Designing a minibinder for bacterial dynein regulation protein LC7

The target, dynein regulation protein LC7: MYQEEFDRISHVLNRLKVDANAKIVFLVDKNGQQIAGAGEIDLVDTTSLASLTAGNVAATDGLARLIGEREFTILFHEGRKDNIHISIVGQRLILVVIFDERSSLGLVRLRVRKASTSVERILNEMEEKAQRVGAGDAASPFAEITDEDIDALFSE

The starting binder, a three-helix miniprotein: MKRMSAAEMRKLAYENRIGLKKRKEELAAKGKLTEKKAEIFPRIGHMLLYIMIFGDDDSDISERERRFFQHILVYLRDRIRENEAQ

Co-folded model of the target and the binder:
Amino acid sequence: MYQEEFDRISHVLNRLKVDANAKIVFLVDKNGQQIAGAGEIDLVDTTSLASLTAGNVAATDGLARLIGEREFTILFHEGRKDNIHISIVGQRLILVVIFDERSSLGLVRLRVRKASTSVERILNEMEEKAQRVGAGDAASPFAEITDEDIDALFSE
Amino acid sequence: MKRMSAAEMRKLAYENRIGLKKRKEELAAKGKLTEKKAEIFPRIGHMLLYIMIFGDDDSDISERERRFFQHILVYLRDRIRENEAQ
């Protein structure tokens, strides 16, 4: 039985939110495009969160290079009430966890490590599937999707 | 049709994912989420997520596949817009 990869990623983020006792968990790419989220995401401007997070990572990559590092893999911003943990997953994604005093940086780091491993596995599986199915000229894994399939979703 | 950038395609894939989720919930609430429809949603969702994650300018997606993705993305966007306009 095939499970949609989006649901698999969302499950990982929901588990992270619960296990880390976080307020928000948010996944974004390095170009600032939203991927998925969990928790109190309706209480924040997710478009701005995504773009600002990507910009933050890009700017701190510059700082890392000034001191001889290729990149920082984790960023942490401490506020008066809320804190933000930002980490790189699979070289292309950014995982954001927003939490307050009901959690801790130690717990968040632990749970982020587990979630990151799960997301990386899903990404690797997606990439493998695309390569294996697309080996011939005739077959993309997505070539079965037709206009008729889409029309069916909007008929009653 | 004008060629969409990788960034535009990823953004549209995200927006389409949101619209599809709403449509699936709508059909389920009306009791009209047939087994056929329930099988189609995951296939499209997989494509959208793939585009969102792997659809950058450095990808090895062929021009033929890129044109296919763009067609499906635009077609889906238009169907979602029509549905929401009701």

The site takes in the target's N-terminal helix (E5, F6), a patch around Q34 and R92, the helix bearing M126 and E127, and a C-terminal stretch that mixes hydrophobic residues (F142, I145, I150, F154) with acidic ones. All structures and binding effects here come from computation, with nothing measured. Each candidate mutates the binder and is compared with the reference, the best design so far.

1. What do L20W and K37I do to the starting design? The pair is predicted to be neutral, so the reference stays. W20 in helix 1 reaches the target's E4 and F6, whereas the leucine only grazed L153 and F154. In helix 2, I37 gives up most of the lysine's packing against target L153, which may offset any gain.

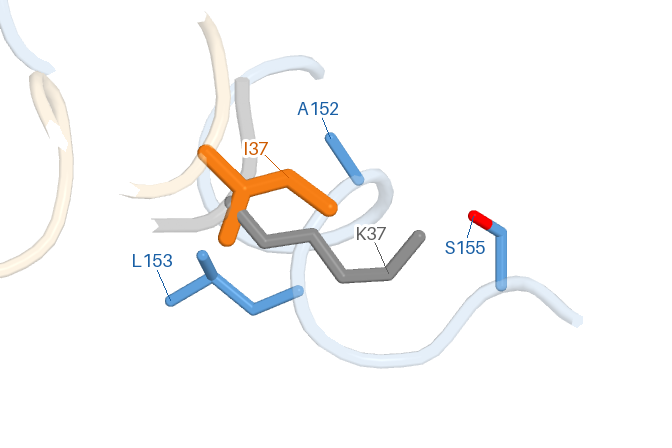
K37I beside target A152, L153 and S155, with the old side chain gray, the new one orange and target residues blue. Dashes in these pictures mark polar contacts in a single prediction; the text counts only contacts that most of the models share.

2. How do R17F and M52F fare? Predicted affinity holds level. F17 keeps the contact with target F6 but loses the arginine's salt bridges to E4 and D7. F52 spreads from target I35 onto Q33 and Q34, so new packing may compensate for lost charge pairing.

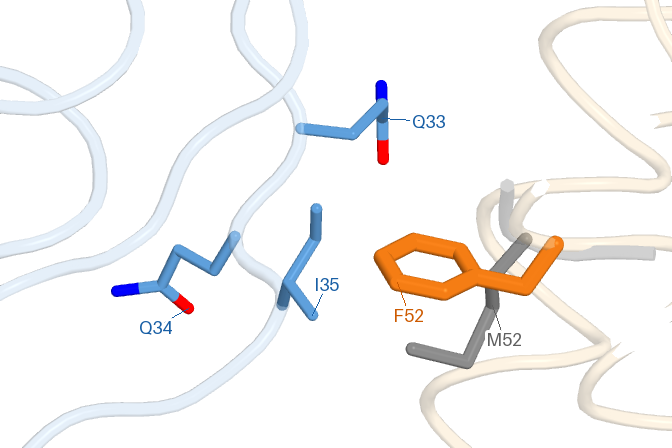
M52F with target Q33, Q34 and I35.

3. What about M47F with Y75R? The prediction is a draw. F47 lies against target F142 and I145, as the methionine did. In helix 3, R75 replaces a hydrogen bond to target D151 with salt bridges to D147 and D151, and still touches I150.

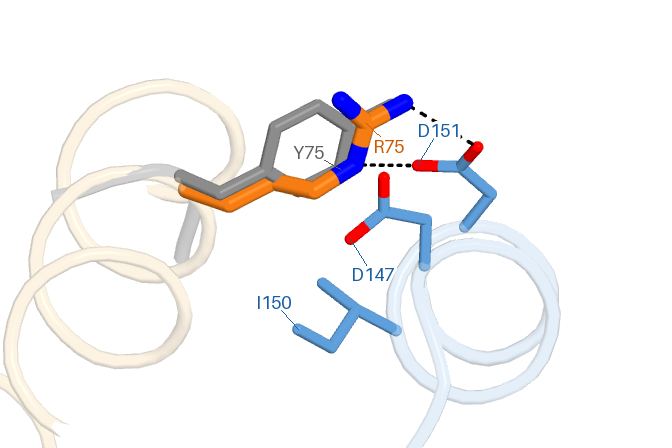
Y75R with target D147, I150 and D151.

4. Do K11H and R43M change anything? Their computed effect is negligible. H11 hydrogen-bonds to target Q33, which the lysine hardly reached, while M43 trades a salt bridge with target D149 for nonpolar contact with I145.

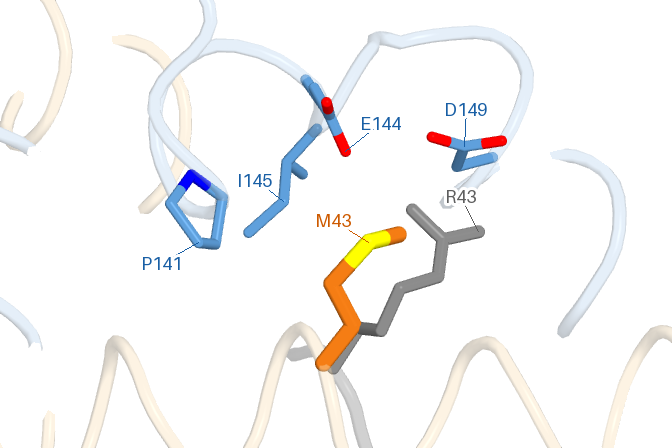
R43M with target E144, I145 and D149.

5. What follows from F69Y and L76F? This candidate, too, is predicted to be neutral. Y69 stays on target F142 and adds a hydrogen bond to S140. F76 meets the same target residues as the leucine, I150 and F154, so its larger ring finds no new partner.

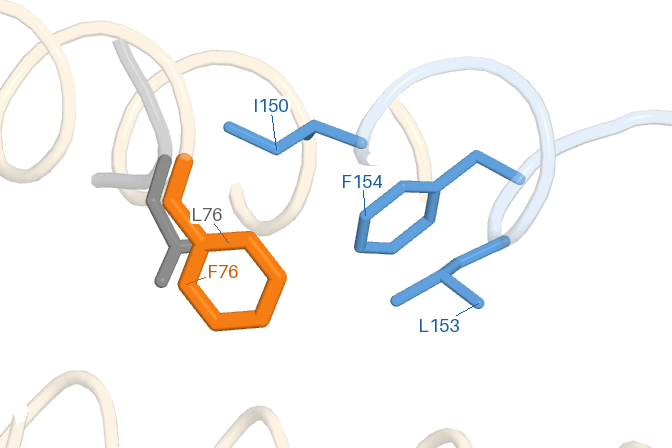
L76F with target I150, L153 and F154.

6. How does the binder respond to P42S and H46F? Predicted affinity rises sharply, and this becomes the reference. Both sit in helix 2. The proline scarcely touched the target, but serine, which has a backbone NH and a hydroxyl, hydrogen-bonds to the backbone of target M1 and Q3. F46 loses the histidine's hydrogen bond to target Y2, keeps its packing on Y2, E5, K129 and F142, and adds M126. A nonpolar ring plausibly suits this pocket better, though the two mutations share the credit.

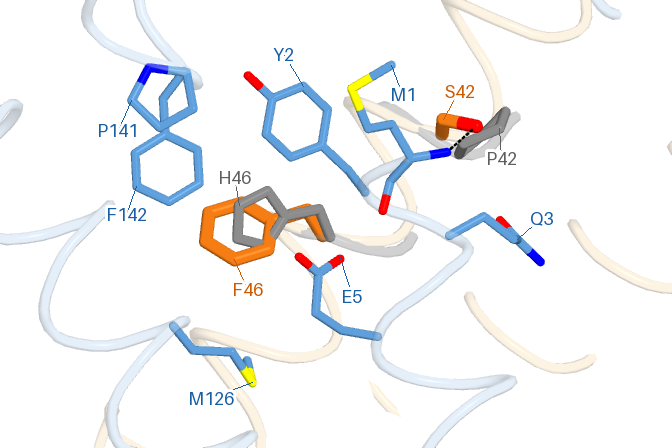
H46F and P42S with target M1, Y2, Q3, E5, M126 and F142.

7. Where do Y14V and S42T leave the design? It comes out behind in the prediction. V14 is too short to retain the tyrosine's hydrogen bond and packing with target Q34. T42 rests against target E4 and loses the serine's backbone hydrogen bonds. Either loss could be responsible.

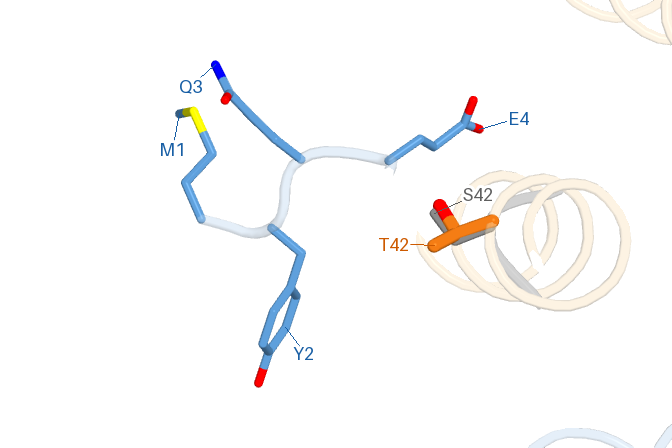
S42T with target M1, Y2, Q3 and E4.

8. And R23M with S42H? Predicted binding is about unchanged. M23 keeps target F154 but loses the hydrogen bond to L153 and the salt bridge to E156. H42 leans on target Y2 and E4 without the serine's hydrogen bonds, which suggests those bonds are dispensable.

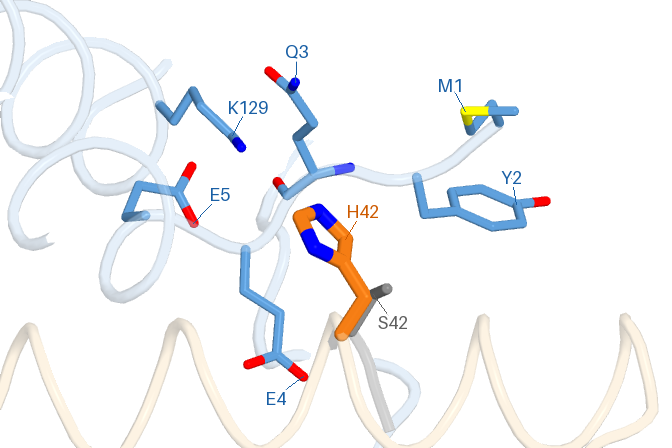
S42H with target M1, Y2, Q3 and E4.

9. What comes of Y14H and M47L? They tie with the reference in the prediction. Unlike valine, H14 still packs against target Q34 and hydrogen-bonds to it, now through the target's backbone. L47 covers target F142 and I145, as methionine and phenylalanine do.

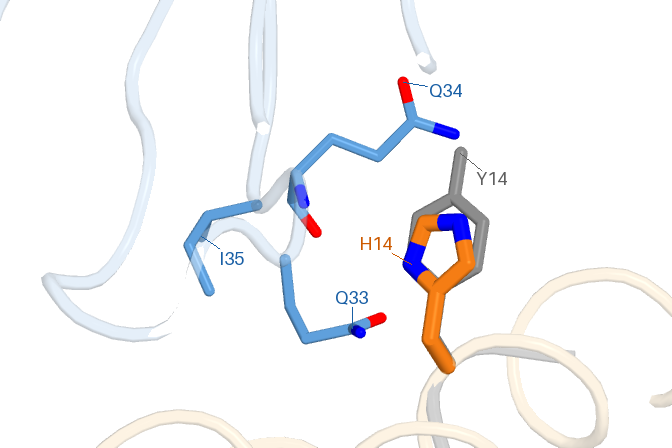
Y14H with target Q33, Q34 and I35.

10. What is the effect of D60K and I72V? The pair is predicted to be beneficial and is carried forward as the reference. In the loop after helix 2, D60 had no lasting target contact, while K60 forms a salt bridge with target E127. Nearby, binder D57 pairs with target R92. The smaller V72 keeps target I145 but loses I150. The charge reversal looks the likelier source of the gain, although it is not tested alone.

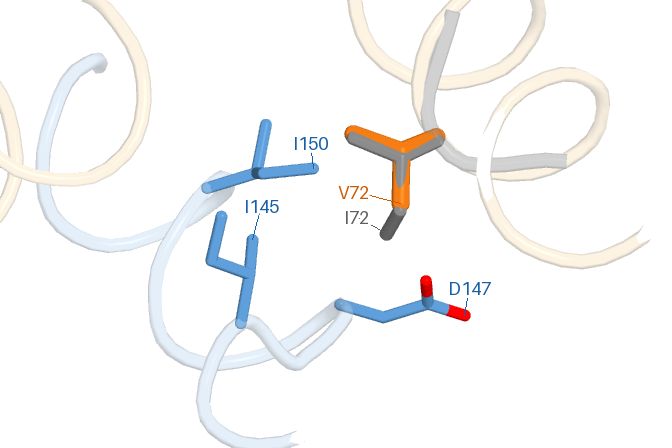
I72V with target I145, D147 and I150.

11. How do K21M and Y75K compare? They are computed to make little difference. M21 only brushes target E4, from a position that had no stable contact. K75 keeps the packing on target D147 and I150 and turns the hydrogen bond with D151 into a salt bridge, much as arginine does.

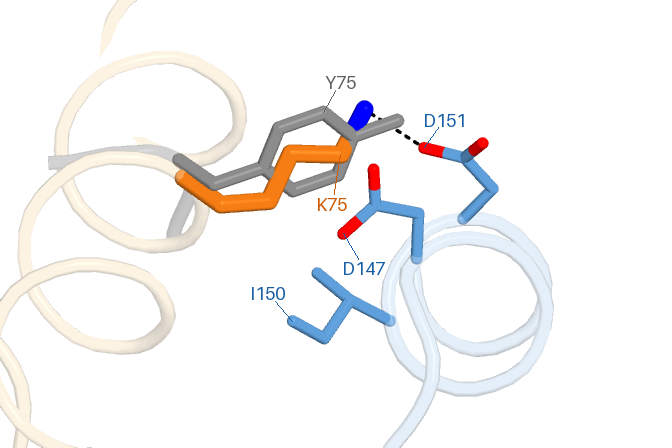
Y75K with target D147, I150 and D151.

12. What happens with R17V and F69Y? Predicted affinity falls steeply. V17 still touches target F6 and Y69 still touches F142, so their direct contacts do not explain the drop. Elsewhere, binder R43, Y50 and F68 lose contacts with target E144, M126 and I145, respectively. F69Y was part of a neutral pair earlier, which casts some suspicion on valine, a poor helix former.

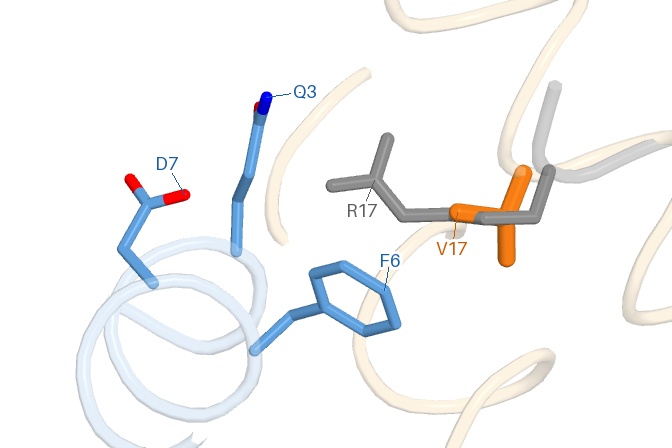
R17V with target Q3, F6 and D7.

13. What do R23S and S42Q bring? The predicted result is neutral. S23 gives up nearly all the arginine's contacts with target L153, F154 and E156. Q42 swaps a hydrogen bond to the backbone of target Y2 for one to E5, and packs on Y2 and E4.

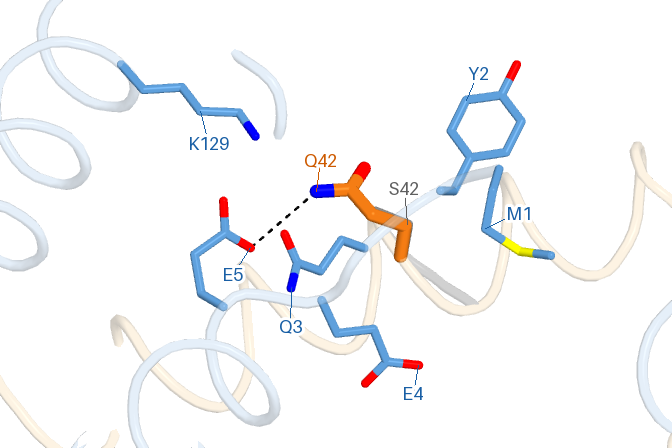
S42Q with target Y2, E4 and E5.

14. How does the design take K30R and F46S? The combination is computed to be unfavorable. R30 preserves the salt bridge to target E156. S46 hydrogen-bonds to target E5 but abandons the ring's packing on M126, K129 and F142, and the emptied pocket is the probable cost.

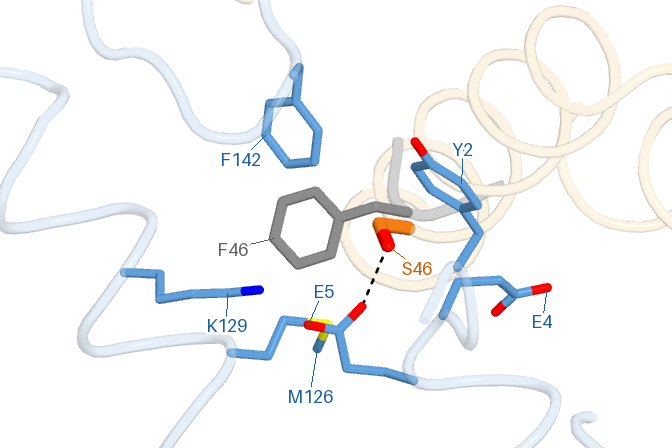
F46S with target E5, M126, K129 and F142.

15. What about R17Q and N83E? Predicted affinity stays where it was. Q17 touches target F6 and E83 touches F154, like the residues they replace. Glutamine and phenylalanine both appear acceptable at 17, so the arginine's charge seems unnecessary.

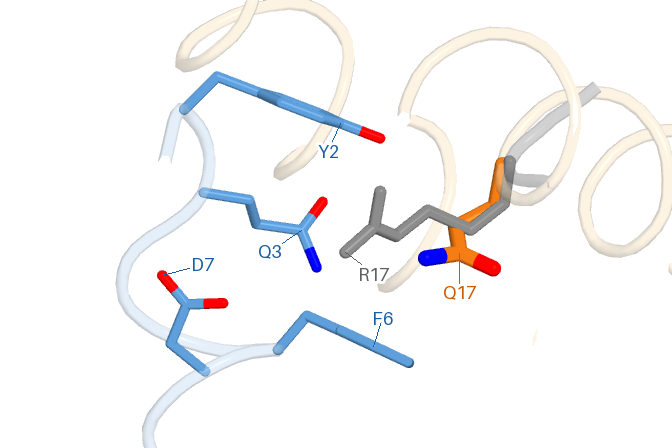
R17Q with target Q3, F6 and D7.

16. Where do K30R and F54H lead? They are predicted to diminish binding. R30 again pairs with target E156. At the end of helix 2, H54 hydrogen-bonds to target E127 but no longer packs on R92, and binder D57 loses its salt bridge to that arginine. This seems the more likely cause, though K30R, present in both this candidate and candidate 14, cannot be cleared.

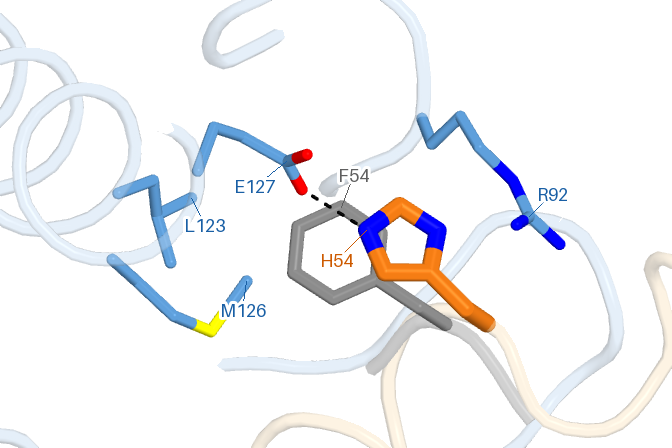
F54H with target R92, L123, M126 and E127.

17. What results from K37I and L49M? The pair is predicted to be deleterious. I37 exchanges a hydrogen bond to the backbone of target S155 for packing on A152 and L153. M49 keeps target E5 and F6 but loses I9 and M126. K37I was tolerated in candidate 1, which points toward L49M, but that earlier reference had no S155 bond to lose.

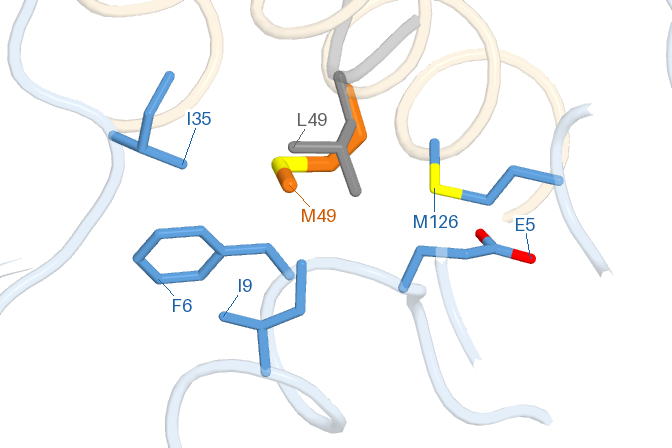
L49M with target E5, F6, I9 and M126.

18. How do L27K and F54E turn out? They come out far behind in the prediction. K27 reaches target L153 and the backbone of S155, which the leucine only skimmed, but binder R23 and K30 lose their salt bridges to target E156. E54 pairs with target R92, yet removes the ring's packing and puts a negative charge beside E127. Repulsion may add to the cost of losing the phenylalanine.

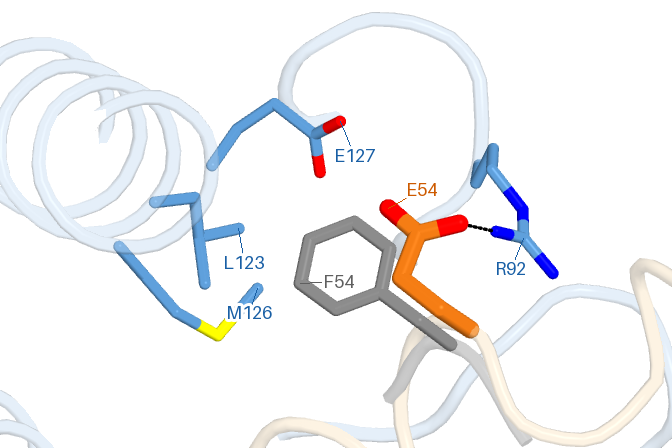
F54E with target R92, L123, M126 and E127.

The best design overall is candidate 10, carrying P42S, H46F, D60K and I72V. It comes out far ahead of the start in the prediction, with a confidently modelled interface.

Its sequence: MKRMSAAEMRKLAYENRIGLKKRKEELAAKGKLTEKKAEIFSRIGFMLLYIMIFGDDDSKISERERRFFQHVLVYLRDRIRENEAQ

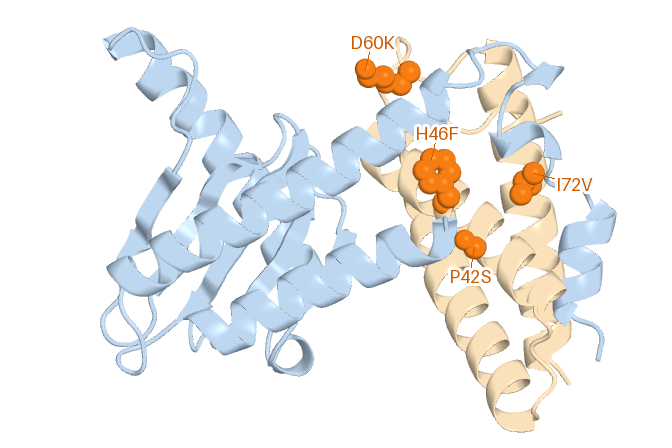
The final complex, with the target pale blue, the binder pale orange and the side chains that differ from the start as orange spheres.

What, then, does this target want from a binder? Since the mutations come in pairs, lessons about single positions are inferences. The predictions favor a hydrophobic face on helix 2: phenylalanine at 46 against target M126 and F142, leucine at 49 reaching F6, I9 and M126, and phenylalanine at 54 across R92 and E127. At the edge, they favor lysine at 60 opposite target E127, and tyrosine or histidine at 14 for target Q34. Binder Y50, F68 and the nonpolar face of helix 3 complete the modelled packing on the target's C-terminal region.

There is latitude elsewhere: serine, histidine or glutamine at 42, methionine, leucine or phenylalanine at 47, and tyrosine or a long basic side chain at 75. The predictions argue against polar replacements for F46 and F54, especially an acid beside target E127, and more tentatively against methionine at 49, valine at 14 or 17, and threonine at 42. Hydrogen bonds and salt bridges do not appear to make up for the aromatic packing they displace at 46 and 54.